Researcher: The target is the CRISPR-associated endoribonuclease Cas2 from Mycobacterium: MEILVAYDISTASPDGERRLREIAKVCEGYGLRVQKSVFECQLEMREVRLLIHDVEKVIDPRTDRVAVYRLREPYRRYVVTRGRGPDVDWRQPVIL

The starting antibody Fv has its heavy (HC) and light (LC) chains each numbered sequentially: VH: QVQLQESGPGLVAPSQSLSITCTVSGFSLDKYNMNWVRQPPGKGLEWLGMIGRRDILRYNSALKSRLSISKDNSKSQVFLKMNSLHTDDTARYYCARTEDNSIDYWGQGTTLTVSS VL: DIVLTQSPASLSASVGETVTITCRASGNVSYFFAWYQQKQGKSPQLLVYSVDKRADGVPSRFSGSGSGTQYSLKINSLQPEDFGSYYCQHQSRNSLTFGGGTKLEIK

Structure prediction before any mutation:
Amino acid sequence: MEILVAYDISTASPDGERRLREIAKVCEGYGLRVQKSVFECQLEMREVRLLIHDVEKVIDPRTDRVAVYRLREPYRRYVVTRGRGPDVDWRQPVIL
Amino acid sequence: QVQLQESGPGLVAPSQSLSITCTVSGFSLDKYNMNWVRQPPGKGLEWLGMIGRRDILRYNSALKSRLSISKDNSKSQVFLKMNSLHTDDTARYYCARTEDNSIDYWGQGTTLTVSS
Amino acid sequence: DIVLTQSPASLSASVGETVTITCRASGNVSYFFAWYQQKQGKSPQLLVYSVDKRADGVPSRFSGSGSGTQYSLKINSLQPEDFGSYYCQHQSRNSLTFGGGTKLEIK
């Protein structure tokens, strides 16, 4: 199952900076960072539930936001990238 | 201070199995991806596999059928097992920690010689 | 799977020279491209991560660059301690791949 995790952690306080580092370490355990606050993961449903649980333990729900998206497979056909990073063959179908 | 130390049998006969243990200190093992990498004498680096949070595993596809990686967070240990050894498996075996999609710490490595 | 072709395989240079080592990927690679230095008889050590970011304690004479399928490590004004082997590395979601290495020797 192709999963995208995107988060926005408030760093207005030292605790926010700690949470930002911690959520990154959680997500690194499940997948590959592709942007500062975006990870791509290949997981089974049970592992997705564990990821969500682990993320919930880190965030402050008053100031932080995390979204977990299921991507259409195979994800390479449904992703377009530009700028710094790997080239994507844009002749393939793109669904964002 | 982060430390990684491999220990293994040193010498093993062909067709036998390898077990190598990596003992870590200075960090929580359950928070990092841990890798196994080997280097045959005079040759380059070859990634073997990785174990991450919740024991999520990745293996070098060419070697997957012979490899087993596991860990014990309570003992701060990572394990590599490899079956059906050949003389071509003679190498220095490293454990290595990943942070931010690159290896930030390497163990000193342990040498395995596969010889009759 | 991505194959990394590193060149040259060996290089002789004098102290004070500037050298460039290249790494070509067989296909699309992620932003997370790294370089390692391995001195004789030692473990590898991280030099550059995320294409162009120096690891802590790495001198500014080392610089990484690249995009797409072409990546480079440049060493300005070689010092005696810079001789050894260099490896490029790419991490994908399912695997980690090293280049074949470049041995940098004193002329």

Modeller: All structures and binding changes here are computed predictions, not measurements.

Researcher: What would you anticipate for binding from LC S92G+R93P?

Modeller: Essentially no predicted change. In CDR-L3, LC R93 forms a salt bridge with target E2 and lies against target L32, E40 and Y75. Proline gives up the bridge and keeps only glancing contacts, while LC position 92 grazes target L32 either way. The arginine therefore seems dispensable.

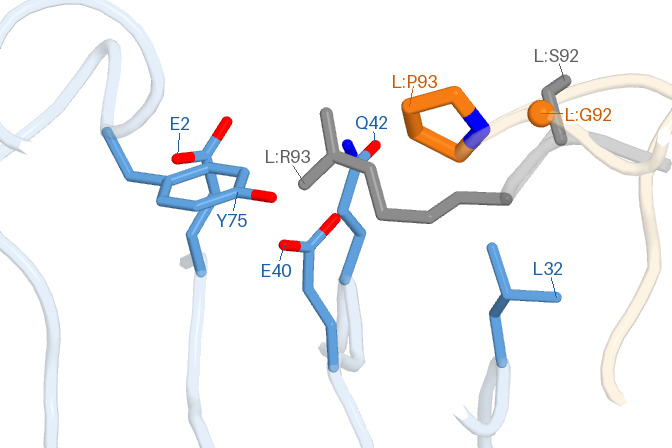
LC S92G+R93P, with old side chains gray, new ones orange, and target E2, L32, E40, Q42 and Y75 blue. Here and below, any dashes link polar atoms that lie close in one sampled model; a bond that most other predictions lack is treated as absent in the text.

Researcher: Would HC K31L+G52V+R54Q with LC S30R bind less well than the current lead?

Modeller: Yes, weaker binding is predicted. HC K31 and R54 lose their salt bridges to target E22 and D54 respectively, and HC R53 slips off target G29 and Y30. HC V52 now rests on target G29, and LC R30 bonds with target E40 and Y75, apparently without compensating. Disturbing CDR-H2 may be the cost, though no mutation is isolated.

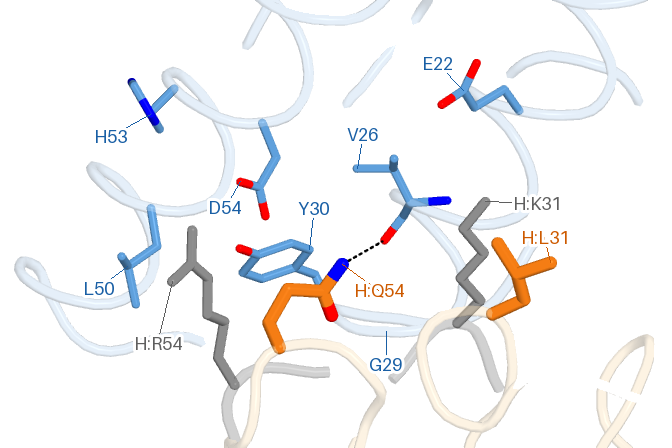
HC K31L+R54Q with target E22, V26, Y30, L50 and D54.

Researcher: How would you characterise HC G52D with LC S30L?

Modeller: Very unfavourable: predicted binding suffers badly. HC G52 originally skims target G29, and LC S30 skims target P86. The candidate has no reliable placement, so contacts cannot explain the drop. Possibly a charged side chain fits poorly where glycine approaches the target helix.

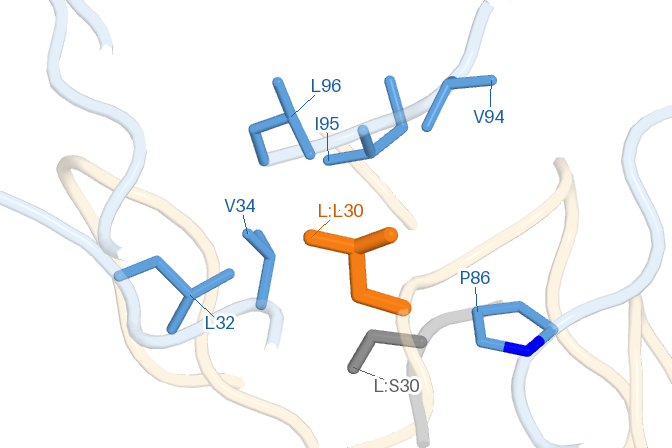
LC S30L with target L32, V34 and P86.

Researcher: Does LC N28I+Y31W strengthen the hold on the target?

Modeller: No, predicted binding stays roughly where it was. In CDR-L1, LC Y31 hydrogen-bonds to target R84 and sits against R84 and G85, whereas tryptophan leans on target V34. LC I28 loses the asparagine's faint contacts. New hydrophobic contact may offset the lost bond.

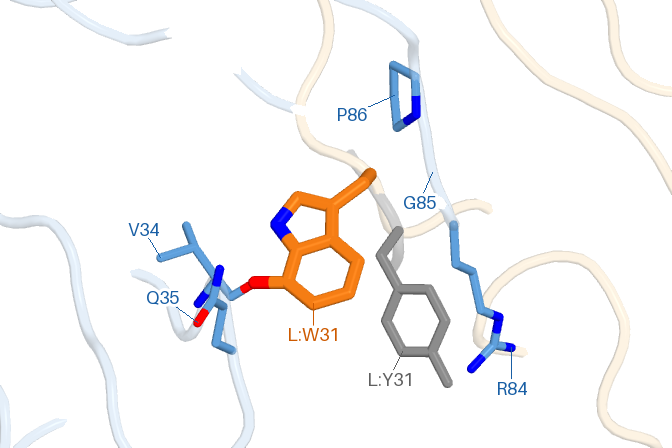
LC Y31W with target V34, R84 and G85.

Researcher: Does HC R58H with LC S30T retain, exceed or fall short of the current lead's binding?

Modeller: It is predicted to retain it. HC H58 drops the arginine's slight contact with target Y30 and Q42. LC T30, a methyl group larger than serine, reaches target L32, and LC R93 gains a salt bridge to target E40, with no evident net benefit.

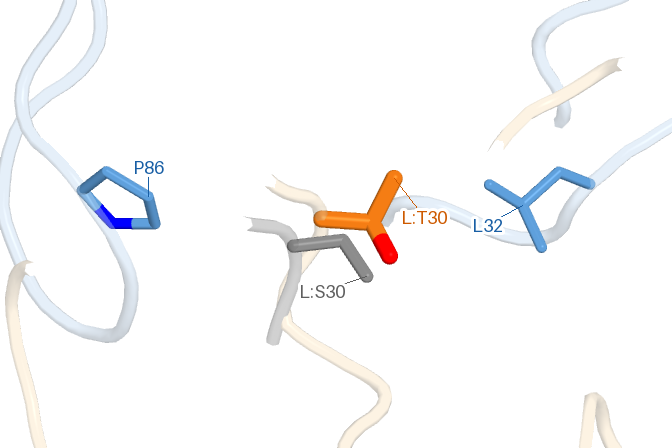
LC S30T with target L32 and P86.

Researcher: What would you expect from HC N33H with LC S30H+Y31G+F32S?

Modeller: A decline in predicted binding. HC H33 preserves the hydrogen bond to the backbone of target E28, and LC H30 adds bonds to target Y75 and R76. However, the rings of LC Y31 and F32 no longer cover target R84 and R33. Aromatic faces suit arginine's flat, charged end, so their removal plausibly outweighs the gains.

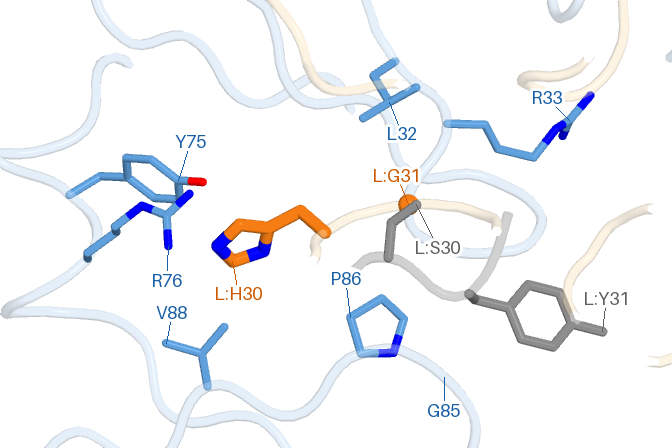
LC S30H+Y31G with target L32, R33, Y75, R76 and P86.

Researcher: Would you anticipate weaker binding from HC K31I+R53V?

Modeller: Yes, far weaker in the prediction, with no dependable bound arrangement. In the current lead, HC K31 pairs with target E22, and HC R53 stretches across target V26, G29 and Y30. Isoleucine cannot form that salt bridge, and valine probably lacks the reach to cover that patch.

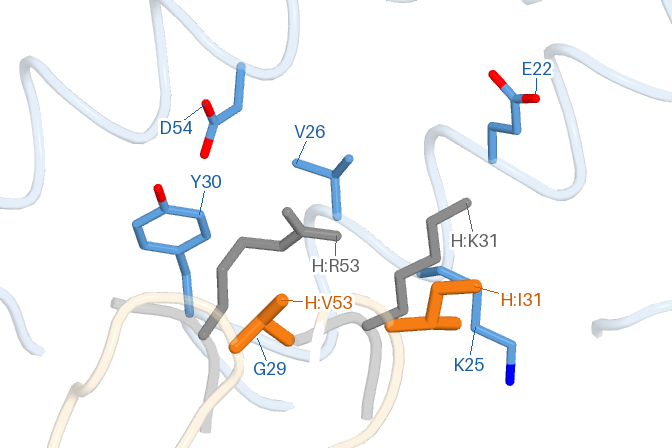
HC K31I+R53V with target E22, V26, G29 and Y30.

Researcher: What is the effect of LC N28H+S50R?

Modeller: Neutral: modelled binding is unaltered. LC H28 settles against target P86, which asparagine only brushes, and HC R53 gains a salt bridge to target D54. In CDR-L2, LC R50 loses the backbone hydrogen bond to target R84, itself positively charged. These changes may cancel.

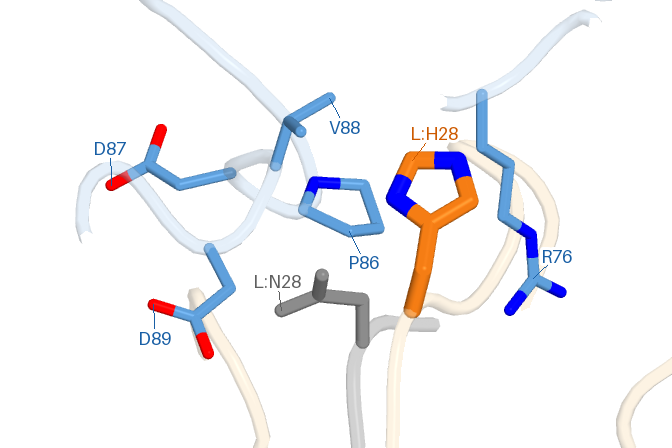
LC N28H with target R76, P86, D87 and V88.

Researcher: Does HC R54L+R58F+E99M+N101L strengthen binding?

Modeller: No, predicted binding gets much weaker, and the complex cannot be placed with confidence. These hydrophobic residues remove the charges that pair HC R54 with target D54 and HC E99 with target K25. They also replace HC N101, which bonds to the backbone of target R33. This surface seems to need polar partners, though the individual costs are unknown.

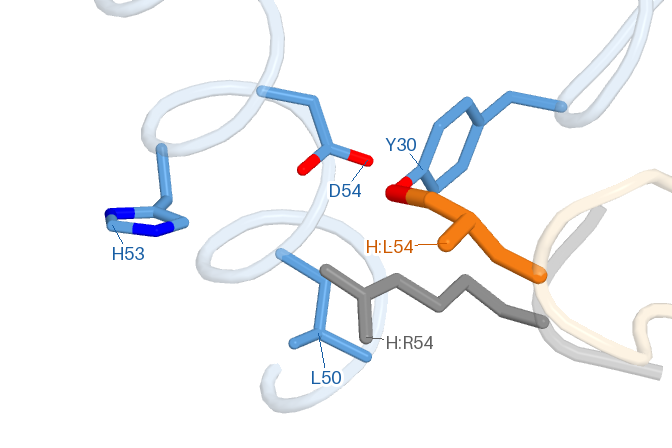
HC R54L with target Y30, L50, H53 and D54.

Researcher: Does HC R54M with LC Y31R match, exceed or fall short of the current lead?

Modeller: It falls far short in predicted binding, leaving no trustworthy contacts to inspect. Methionine is long like HC R54 but cannot form its salt bridge to target D54. LC Y31R also puts a positive charge where tyrosine meets target R84. Either could be responsible.

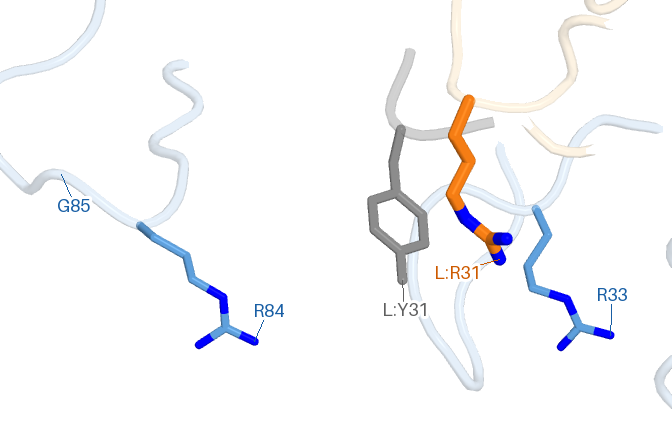
LC Y31R with target R33, R84 and G85.

Researcher: What outcome would you anticipate for HC R53E with LC N28S?

Modeller: A predicted decline, with the binding geometry uncertain. LC N28 has only fleeting contacts to lose, whereas HC R53 covers target V26, G29 and Y30. Glutamate is shorter and might be repelled by nearby target D54, but that is an inference.

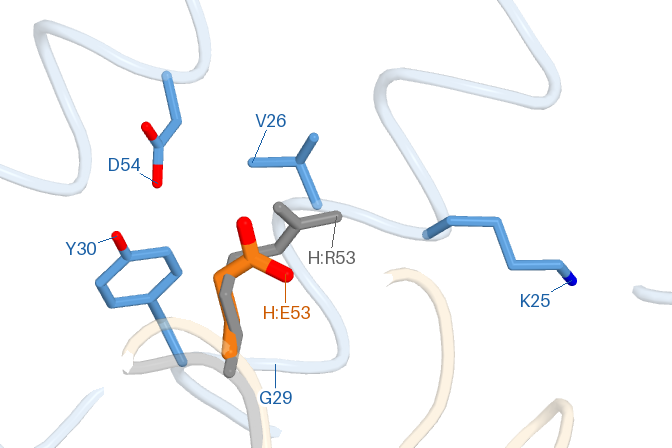
HC R53E with target V26, G29, Y30 and D54.

Researcher: Would HC G52A+R54P+D100E+N101L bind less well than the current lead?

Modeller: Yes, much weaker binding is expected, and no convincing complex emerges. Proline removes the charge of HC R54 and constrains the CDR-H2 backbone. In CDR-H3, HC D100 and N101 hold target R33 by its side chain and backbone respectively. A longer acid and a leucine could upset that arrangement.

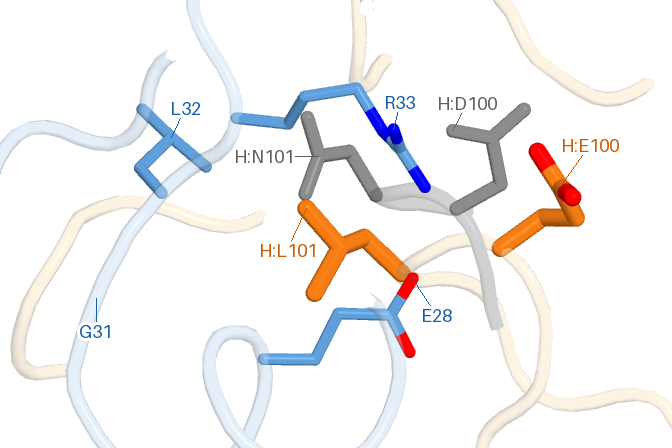
HC D100E+N101L with target E28, G31, L32 and R33.

Researcher: How would you characterise HC N33T with LC D52S+K53N+R93Q?

Modeller: Neutral for predicted binding. HC T33 loses the bond to the backbone of target E28. Near target R84, the attraction of LC D52 and the repulsion of LC K53 disappear together, perhaps balancing out. LC Q93 trades the salt bridge to target E2 for a bond to the backbone of target E40, and nestles against target L32, C41 and Q42.

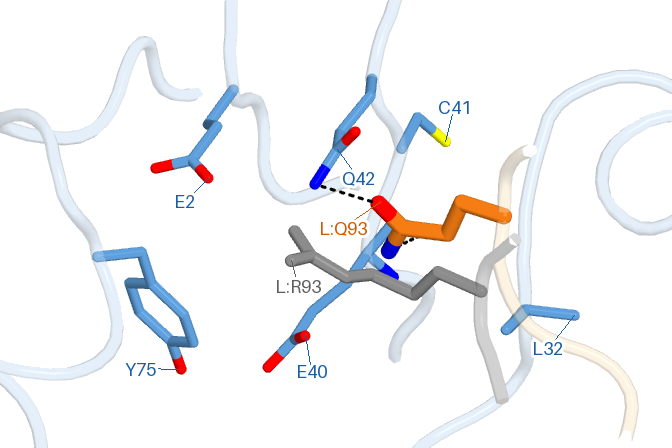
LC R93Q with target E2, L32, E40, C41 and Q42.

Researcher: Does HC Y32F+R54M with LC Y31V+V51Y tighten the hold?

Modeller: No, computed binding weakens sharply, and the new contacts cannot be assigned reliably. Phenylalanine keeps a ring where HC Y32 meets target K25, but LC V31 lacks the hydroxyl and ring that face target R84, and LC Y51 adds bulk nearby. Losing HC R54 is again a suspect, although it never changes alone.

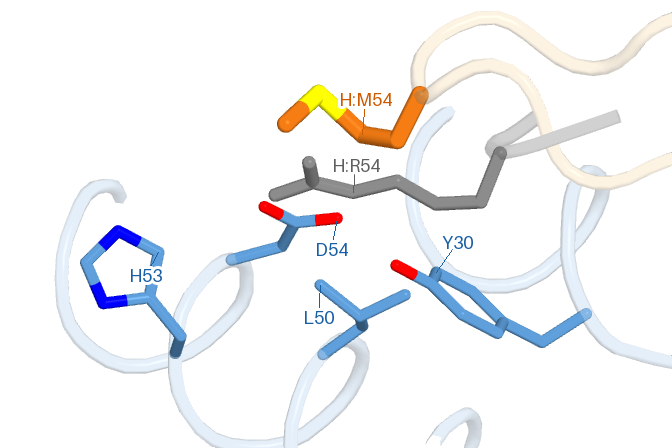
HC R54M with target Y30, L50, H53 and D54.

Researcher: Does LC V29W+R93P retain, exceed or fall short of the current lead's binding?

Modeller: It exceeds it in the prediction and replaces the starting design as the current lead. LC V29 hardly reaches target P86, whereas tryptophan spreads over target R76, V79 and V88. LC P93 gives up the bridge to target E2 but fits against target L32, E40 and C41. HC K31 also loses its bridge to target E22. Since LC S92G+R93P is neutral, the large ring is a plausible contributor, but it is not tested alone.

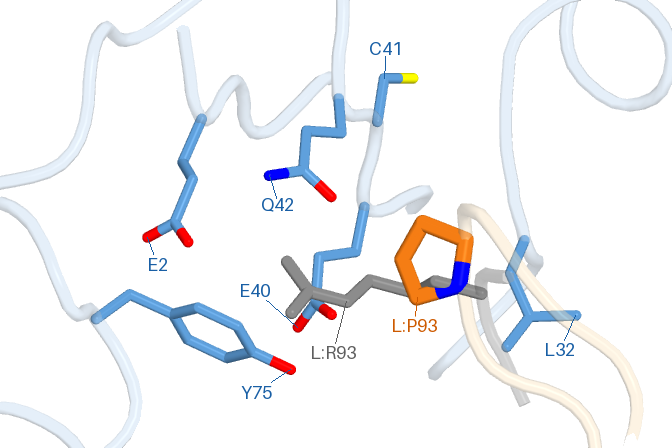
LC R93P with target E2, L32, E40 and C41.

Researcher: What would you anticipate from adding HC Y32W with LC F32Y+S50W+N94M?

Modeller: A predicted improvement, so this becomes the current lead. LC S50 has no stable contact in the previous lead, while tryptophan lies against target R33 and makes a backbone hydrogen bond to target R84. HC W32 stays on target K25, and LC Y32 stays on target L32, R33 and V34. LC M94 loses a hydrogen bond to target Q42 but remains against it. Broader aromatic cover of long, basic side chains may help, though the credit belongs to the set.

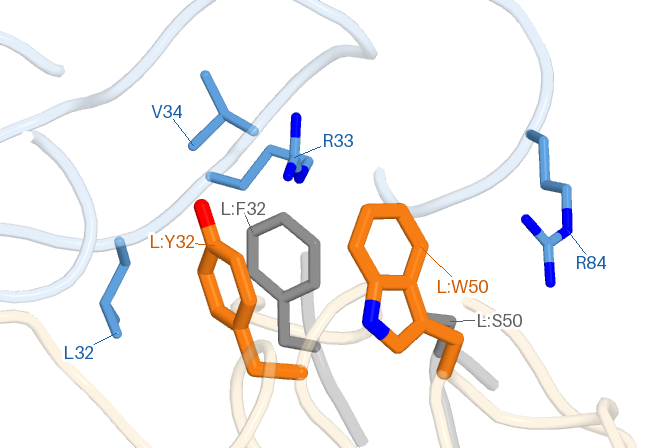
LC F32Y+S50W with target L32, R33, V34 and R84.

Researcher: Would HC D100S with LC V51A+Q91S+S92G bind less well than that lead?

Modeller: Yes, far weaker binding is predicted. HC S100 removes a negative charge near target E28 but sacrifices the salt bridge to target R33. LC S91 largely withdraws from target L32, while contacts at LC positions 51 and 92 are unchanged. A looser grip on the target's L32 and R33 strand is the likely cause.

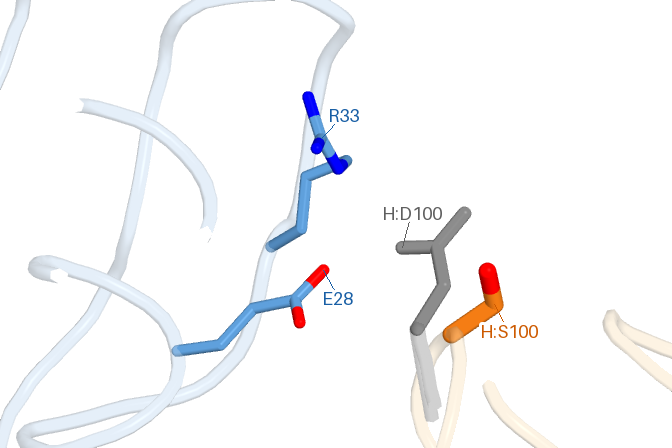
HC D100S with target E28 and R33.

Researcher: What is the effect of HC I56R with LC N28D+P93D+M94Y?

Modeller: Unfavourable: predicted binding suffers. HC R56 turns contact with target E47 into a salt bridge, LC D28 does likewise with target R76, and LC Y94 bonds to the backbone of target Q42. But LC D93 loses proline's fit against target L32 and Q42, HC E99 loses its bridge to target K25, and HC R58 loses its bond to target Q42. The new pairings apparently do not repay those losses.

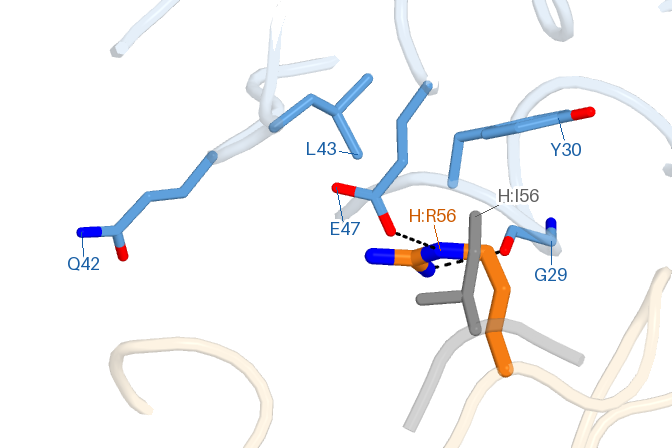
HC I56R with target G29, Y30, Q42 and E47.

Researcher: Which design comes out best overall?

Modeller: The one carrying HC Y32W with LC V29W+F32Y+S50W+R93P+N94M. It is predicted to bind far better than the start, with moderate confidence in its interface: VH: QVQLQESGPGLVAPSQSLSITCTVSGFSLDKWNMNWVRQPPGKGLEWLGMIGRRDILRYNSALKSRLSISKDNSKSQVFLKMNSLHTDDTARYYCARTEDNSIDYWGQGTTLTVSS VL: DIVLTQSPASLSASVGETVTITCRASGNWSYYFAWYQQKQGKSPQLLVYWVDKRADGVPSRFSGSGSGTQYSLKINSLQPEDFGSYYCQHQSPMSLTFGGGTKLEIK

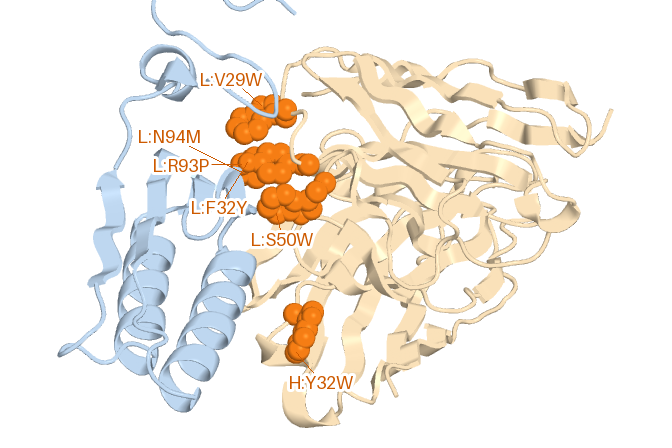
The final complex, with the target pale blue, the binder pale orange and side chains that differ from the start as orange spheres.

Researcher: What does this target want from a binder?

Modeller: The predictions favour keeping the heavy chain's charged anchors. That means arginines at HC 53 and 54 against target Y30 and D54, acids at HC 99 and 100 for target K25 and R33, and HC N101 bonding to the backbone of target R33.

Around these, they favour aromatic rings: HC W32 on target K25, LC W29 by target Y75, and LC Y32 and W50 on target R33. LC Q91, P93 and M94 supply close packing over target L32 and Q42. Salt bridges to target E2 and E22 appear optional.

They disfavour combinations that replace HC G52, R53 or R54, strip the rings from LC 31 and 32, or shrink the residues holding target L32 and R33. Extra salt bridges do not necessarily make up for lost contacts. Because every candidate combines mutations, these preferences for individual positions remain inferences.